The starting design is a 118-residue nanobody against a PTS EIIB type-3 domain-containing protein from Enterococcus.

Target sequence, possibly a single domain of the protein: MSIQNVLLLQEHPFKWNSPPRILANILKGEFDSNHLRIKVADYQKLKQQKVSANLILIEPTAKYLKPHVERLYGNQAKVEVMELNAYTALNAPLLIQQIQENLT

Starting nanobody: QVQLVESGGGLVQAGGSLRLSCAASRSVGRLDVMGWYRQAPGKQRELVADILSDGLPVYADSVKGRFTIARDNAKNTAYLQMNSLKPEDTAVYYCNADRISDDLLTLWGQGTQVTVSS

Computed backbone of the complex, before any changes:
Amino acid sequence: MSIQNVLLLQEHPFKWNSPPRILANILKGEFDSNHLRIKVADYQKLKQQKVSANLILIEPTAKYLKPHVERLYGNQAKVEVMELNAYTALNAPLLIQQIQENLT
Amino acid sequence: QVQLVESGGGLVQAGGSLRLSCAASRSVGRLDVMGWYRQAPGKQRELVADILSDGLPVYADSVKGRFTIARDNAKNTAYLQMNSLKPEDTAVYYCNADRISDDLLTLWGQGTQVTVSS
Repeated sequence: MSIQNVLLLQEHPFKWNSPPRILANILKGEFDSNHLRIKVADYQKLKQQKVSANLILIEPTAKYLKPHVERLYGNQAKVEVMELNAYTALNAPLLIQQIQENLT
Repeated sequence: QVQLVESGGGLVQAGGSLRLSCAASRSVGRLDVMGWYRQAPGKQRELVADILSDGLPVYADSVKGRFTIARDNAKNTAYLQMNSLKPEDTAVYYCNADRISDDLLTLWGQGTQVTVSS
């Protein structure tokens, strides 16, 4: 069984208390497994490094980047925008539900 | 060493225009993304605009409608037309280009100052 890589994408670097980082930390503490790896990156890093991902979830405030992320990574990853309610309310259970629906 | 070379920066009054250009100093093959970042004093570097090799652009919300990015793939050159400039556009503008295929390459310019006076 292969590891599934989920990337939470934020627009800008250097945001240490961003909702993607907060949600990633909650998911790692509550839902991390041998089969699921949660990572956070920004759009600049995505352009400048090869990043492994099966699913990329873009923070809603950066949804305008979706066409570019799809062109760059769409052959290896499903690209979606995070559910707005998961993002605004920091609702980790709702986010993991979205992740599970898109990895099957 | 390959470098990106920016030109077109300078001092301009609010409401004015500038056109930035960016080209690689020598041939480097295909570049998947070319674009511009900016950094004002005391602030983090932020994306202004970039453009893919097929011509698809993205713009930061703060510049949408005022700035236009274009590229010439044959010359590996990018252009940023900046219209209706505001004092908050004052920053050092950095050209950036990336190839993210099998042979990674990331290039940065040294930056060009854009100053918009009120």

Numbering is sequential along each chain and follows no antibody scheme. All structures and outcomes here are computed rather than measured, and may be mistaken.

The nanobody sits on a mostly helical patch. Its CDR2 lies against target Y64, P67, H68 and R71, with binder D54 forming a salt bridge to the arginine, while CDR3 reaches target Q48, K50 and L72. Between them, target K47 is surrounded by binder V33, Y37, D50, D98 and I100. Each round mutates the running best, initially this design.

## Round 1: I100L/D102S

In CDR3, binder I100 rests against target K47 and L72, and binder D102 forms a salt bridge with target K50. The variant underperforms in silico and cannot be placed reliably on the target. Serine gives up the charge and leucine moves a branch point, so either could be responsible.

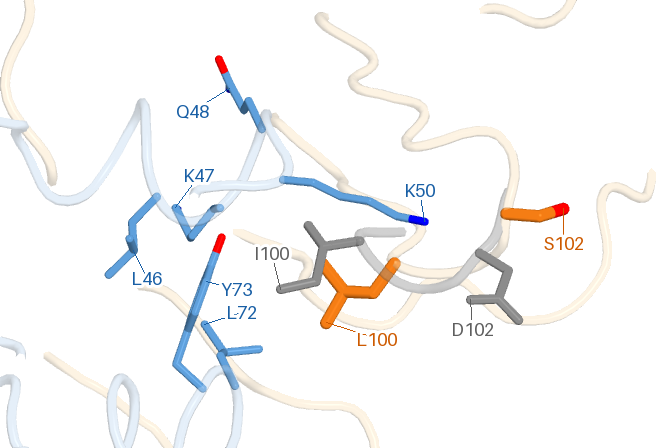
I100L/D102S laid onto the earlier pose, with old side chains gray, new ones orange and target residues, including K47, K50 and L72, blue. These views use one predicted model apiece and draw its polar contacts as dashes; the description keeps to bonds found in a majority of the models.

## Round 2: L56S/D102V

Binder L56 lies along target P67, H68 and R71, with a backbone hydrogen bond to the histidine, while binder D102 pairs with target K50. Replacing both is predicted to be deleterious. No dependable pose emerges, perhaps because nonpolar surface and a salt bridge are removed together.

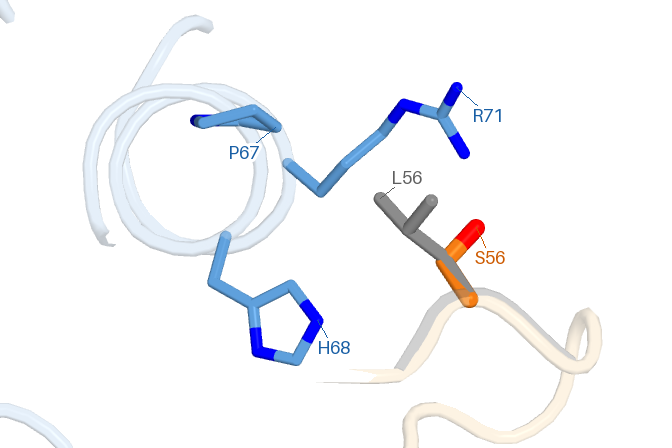
L56S overlaid on the earlier pose beside target P67, H68 and R71.

## Round 3: V33E/D98T

Binder V33 in CDR1 contacts target K47 and L72, and binder D98 contacts target K47 and Q48. This pair underperforms the start in silico, and its placement is uncertain. A carboxylate may be poorly suited beside target L72, though the threonine could also contribute.

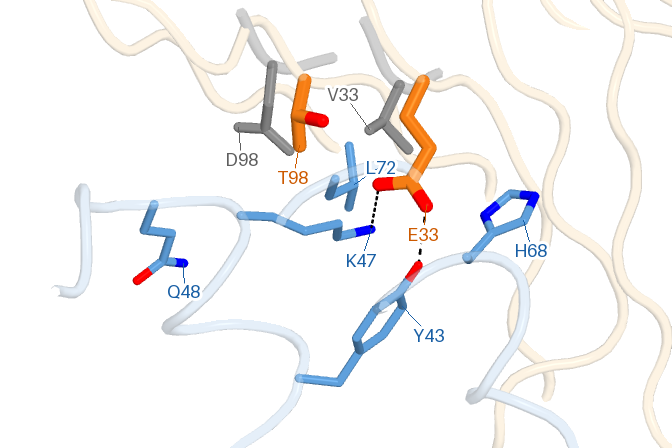
V33E/D98T with target K47, Q48 and L72.

## Round 4: D98Y/D102E

Tyrosine replaces the binder aspartate beside target K47 and Q48, and glutamate replaces the one paired with target K50. The predicted effect is deleterious. With no trustworthy pose, crowding by the ring and altered salt-bridge geometry both remain possible causes.

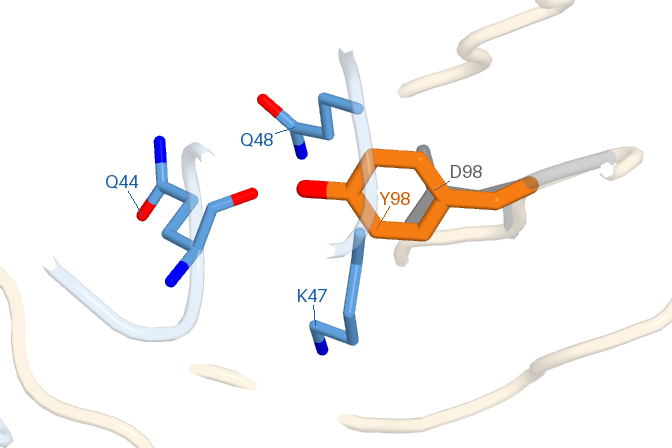
D98Y laid onto the earlier pose near target Q44, K47 and Q48.

## Round 5: D50V/L52T

Binder D50 hydrogen-bonds to target Y43 and H68 and forms a salt bridge with target K47. Binder L52 leans on target H68 and R71. In silico, the double mutant underperforms. Its contacts are unresolved, but valine cannot make the aspartate's polar bonds and threonine offers less nonpolar surface than leucine, which could explain the decline.

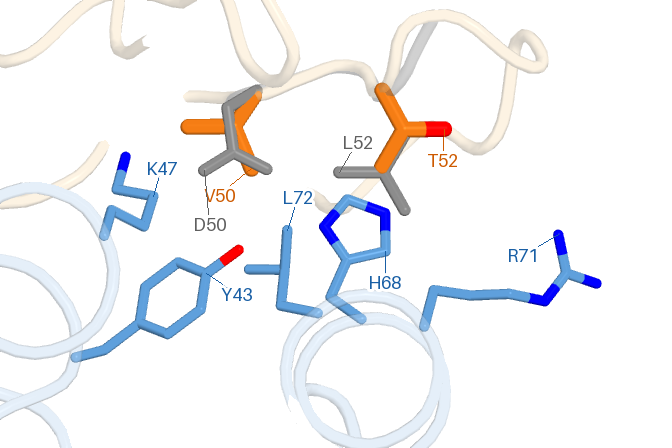
D50V/L52T overlaid on the earlier pose among target Y43, K47, H68 and R71.

## Round 6: L56F/D98W

Aromatic rings replace binder L56, which covers target P67, H68 and R71, and binder D98, which meets target K47 and Q48. The combination is predicted to be deleterious and yields no clear binding mode. One or both sites may lack room for a ring.

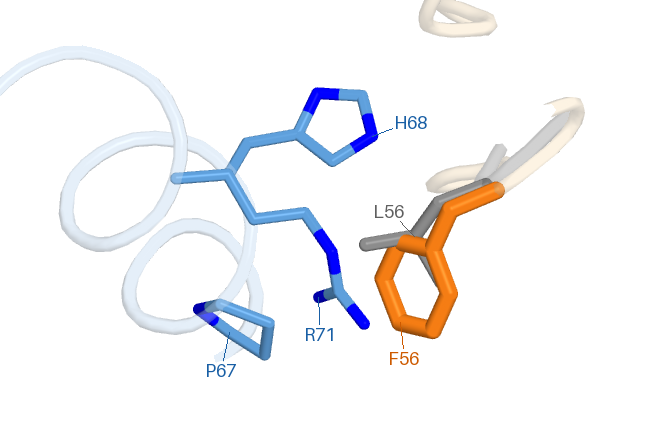
L56F beside target P67, H68 and R71.

## Round 7: V33Y/T106L

Binder V33 sits against target K47 and L72, and binder T106 against target Q48. Enlarging both gives a variant that underperforms in silico, so the start remains the running best. The pose is uncertain. Tyrosine may be too large, or leucine a poor partner for the polar glutamine.

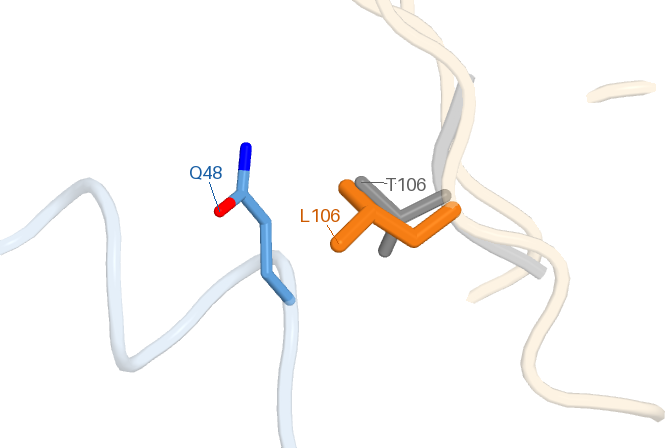
T106L laid onto the earlier pose next to target Q48.

## Round 8: L104P

Binder L104 in CDR3 only grazes target K50. The proline variant outperforms the start in silico by a wide margin and becomes the running best. The new residue merely brushes target Q48, so its contacts do not explain the gain. Proline restricts the backbone and may favor a useful loop shape.

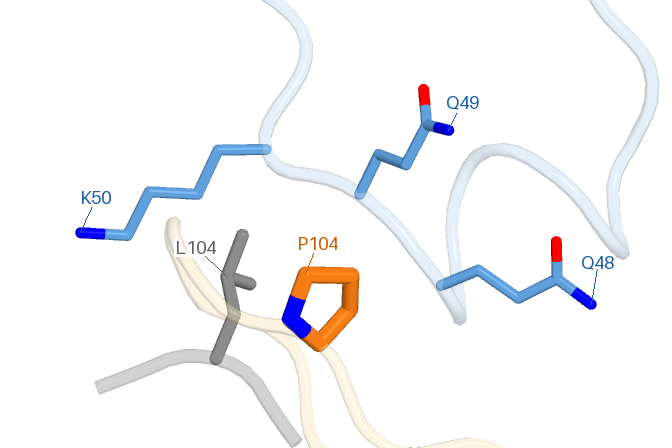
L104P with target Q48, Q49 and K50.

## Round 9: I51F/D98Y

Binder I51 has marginal contact with target H68, and in the running best binder D98 forms a salt bridge with target K47. These mutations are predicted to be strongly deleterious, leaving no reliable pose. As in rounds 4 and 6, a ring at binder position 98 is suspect, although it never appears alone.

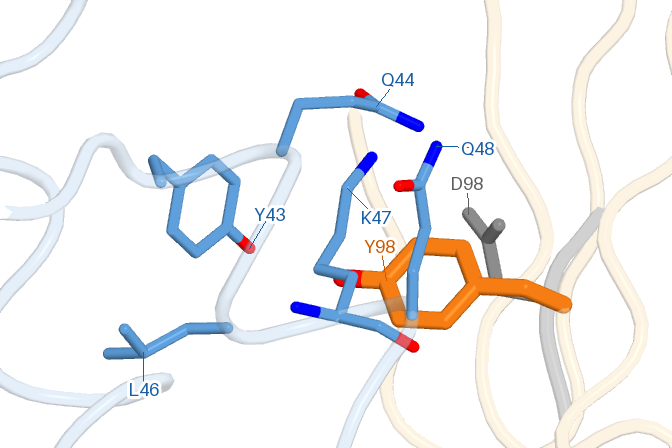
D98Y overlaid on the earlier pose near target Q44, K47 and Q48.

## Round 10: L31F/P104I

Binder L31 makes no consistent target contact, and binder P104 lightly touches target Q48. The pair is predicted to be neutral and is not kept. Binder F31 stays unengaged, while I104 skims target Q48 and K50. Elsewhere, binder D98 gains a hydrogen bond to target Q48, binder W108 meets target Q44, and binder I100 loses target L72. Proline therefore seems dispensable, perhaps because beta-branched isoleucine also restrains the loop.

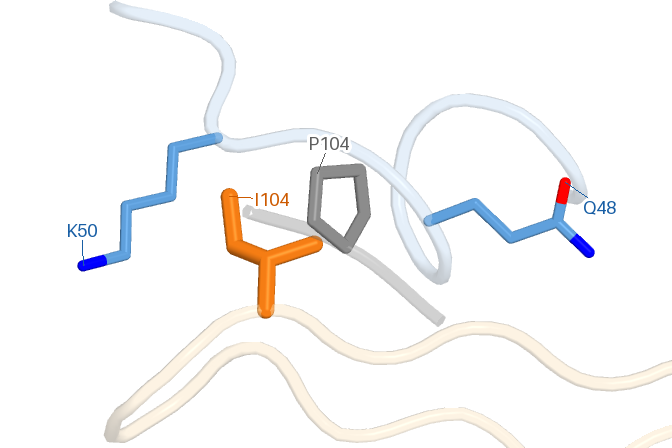
P104I with target Q48 and K50.

## Round 11: L56M/T106L

Methionine replaces binder L56 over target P67, H68 and R71, and leucine replaces binder T106 beside target Q48. The result underperforms heavily in silico and has no settled placement. Flexible methionine may fit less snugly, but T106L, shared with round 7, could equally be the cause.

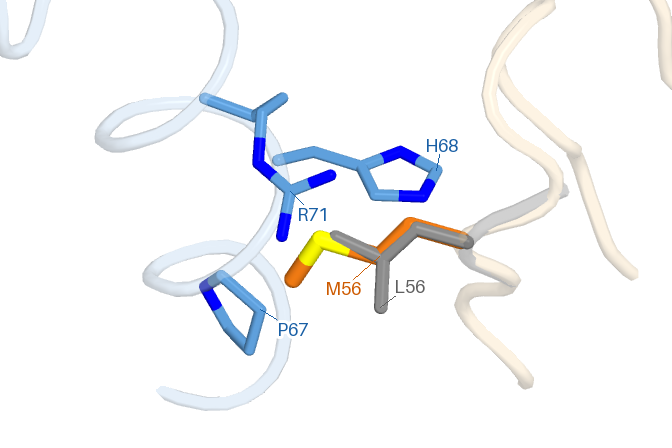
L56M laid onto the earlier pose beside target P67, H68 and R71.

## Round 12: V58I

Binder V58 rests on target H68 and makes a backbone hydrogen bond to it. Isoleucine is predicted to be neutral, and the running best is unchanged. The larger side chain reaches target Y64, L65 and P67 as well as H68, but the hydrogen bond is no longer seen, which may offset the wider contact.

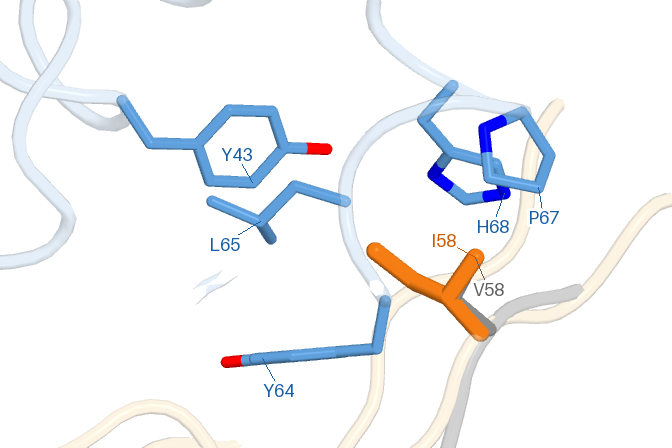
V58I among target Y64, L65, P67 and H68.

## Round 13: I100L/D102V

Binder I100 now lies against target K47, K50 and L72, while binder D102 only just reaches target K50. Mutating both is predicted to be highly deleterious. The leucine keeps target K47 and L72 but trades K50 for Q48 and Q49, and the valine makes no lasting contact. Both positions let go of target K50, a plausible source of the loss.

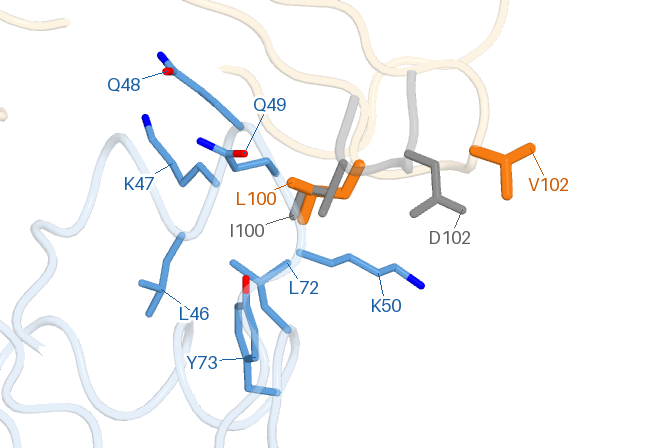
I100L/D102V with target K47, Q48, Q49, K50 and L72.

## Round 14: V58L/D98N

Binder V58 contacts target H68, and binder D98 pairs with target K47. This variant outperforms the running best in silico, and both mutations are carried forward.

The leucine meets target Y43, Y64 and H68, while the asparagine lies against target K47 and Q48 without a salt bridge. Binder D50 and the backbone of binder P57 gain hydrogen bonds to target H68. Binder L47, L56 and N96 lose their links to target Y64, P67 and K47, respectively. Leucine may suit the aromatic patch, and a charge at binder position 98 seems unnecessary, but neither mutation can be credited alone.

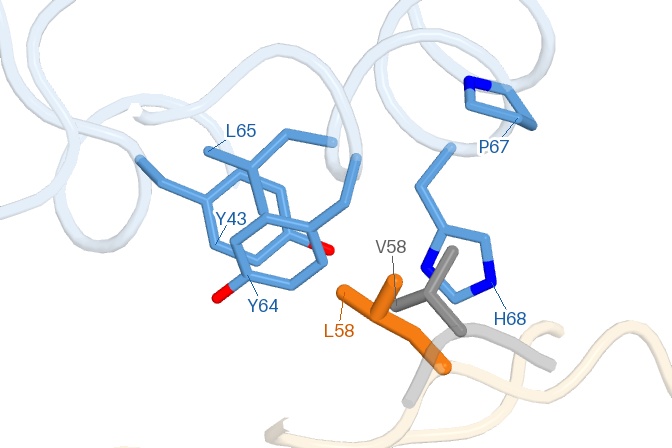
V58L among target Y43, Y64 and H68.

## Round 15: L52V

Binder L52 sits against target H68, R71 and L72. Shortening it to valine is predicted to be deleterious. Valine keeps the same partners, and binder D54 and L56 even add contact with target R71 and P67, respectively. The contacts do not account for the result, though leucine may fill the space more completely.

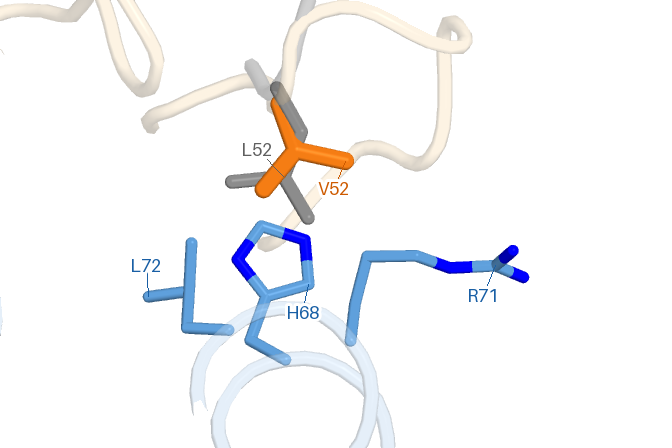
L52V with target H68, R71 and L72.

## Round 16: Y59N/L105Y

Binder Y59 grazes target Y64, and binder L105 has no persistent partner on the target. Together the mutations are predicted to be beneficial, and they join the running best. The asparagine still only brushes target Y64, and the new tyrosine lightly touches target Q48. Binder N98 gains a hydrogen bond to target Q44, and binder S101 bonds backbone to backbone with target K50. The benefit may be indirect, through the seating of CDR3.

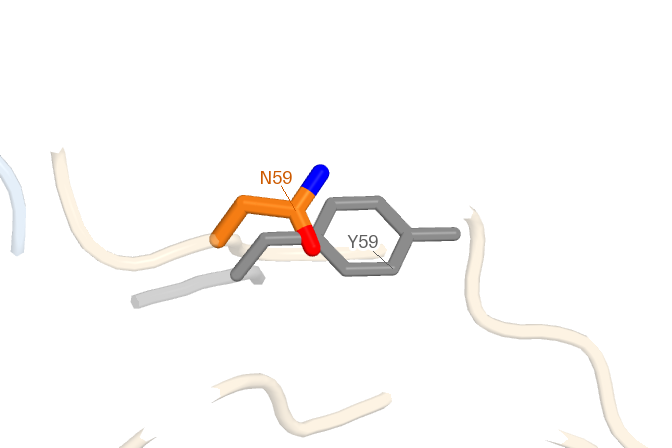
Y59N, with no target residue close enough to be drawn.

## Round 17: D50S/N98T

Binder D50 bonds to target Y43, K47 and H68. Binder N98 hydrogen-bonds to target Q44 and contacts target K47 and Q48. The variant underperforms sharply in silico and is dropped. Its pose is unreliable, but serine lacks aspartate's charge and reach, and threonine lacks asparagine's amide, so the polar network around target K47 probably suffers.

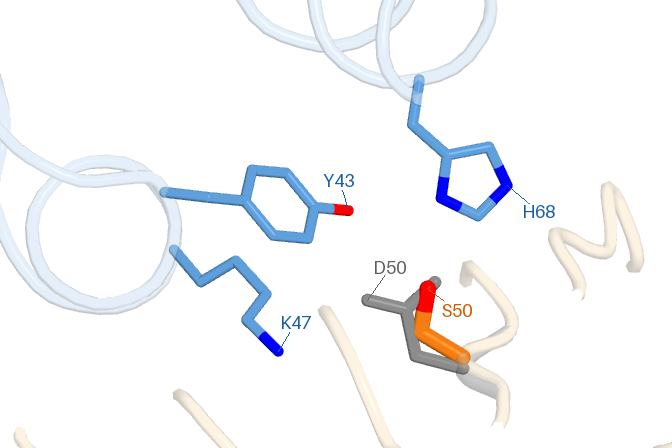
D50S overlaid on the earlier pose among target Y43, K47 and H68.

## The final design and what the target favors

The best design overall comes from round 16 and carries V58L/Y59N/D98N/L104P/L105Y. It far outperforms the start in silico, and its interface is predicted with moderate confidence.

Final sequence: QVQLVESGGGLVQAGGSLRLSCAASRSVGRLDVMGWYRQAPGKQRELVADILSDGLPLNADSVKGRFTIARDNAKNTAYLQMNSLKPEDTAVYYCNANRISDDPYTLWGQGTQVTVSS

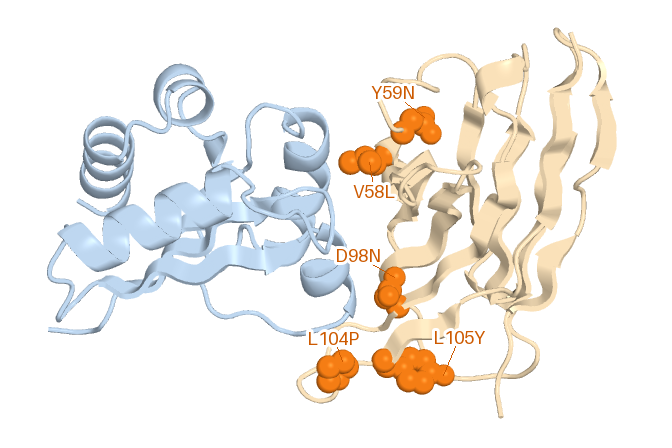
The final complex, with the target pale blue, the binder pale orange and side chains that differ from the start as orange spheres.

The predictions favor a polar center around target K47. Binder D50 pairs with that lysine and hydrogen-bonds to target Y43 and H68, while binder Y37, N96 and N98 bond to target Q44. Asparagine or aspartate suits binder position 98.

Around this center they favor aliphatic side chains: binder V33 and I100 against target K47 and L72, and leucines at binder 52, 56 and 58 around target H68. Binder D54 supplies an acidic partner for target R71. In CDR3, proline at 104 gives the clearest predicted gain from a single mutation, with isoleucine apparently tolerated, and contact with target K50 looks worth keeping. Peripheral positions also deserve attention, as the binder N59 and Y105 pair suggests.

The predictions directly disfavor shortening binder L52 to valine. The other cautions rest on paired mutations and are less certain: in the binder, avoid replacing D50, L56 or I100, putting an aromatic residue or threonine at 98, adding charge or bulk at 33, or placing leucine at 106. Every variant that replaces binder D102 also underperforms in silico, even though its starting salt bridge is absent from the final model.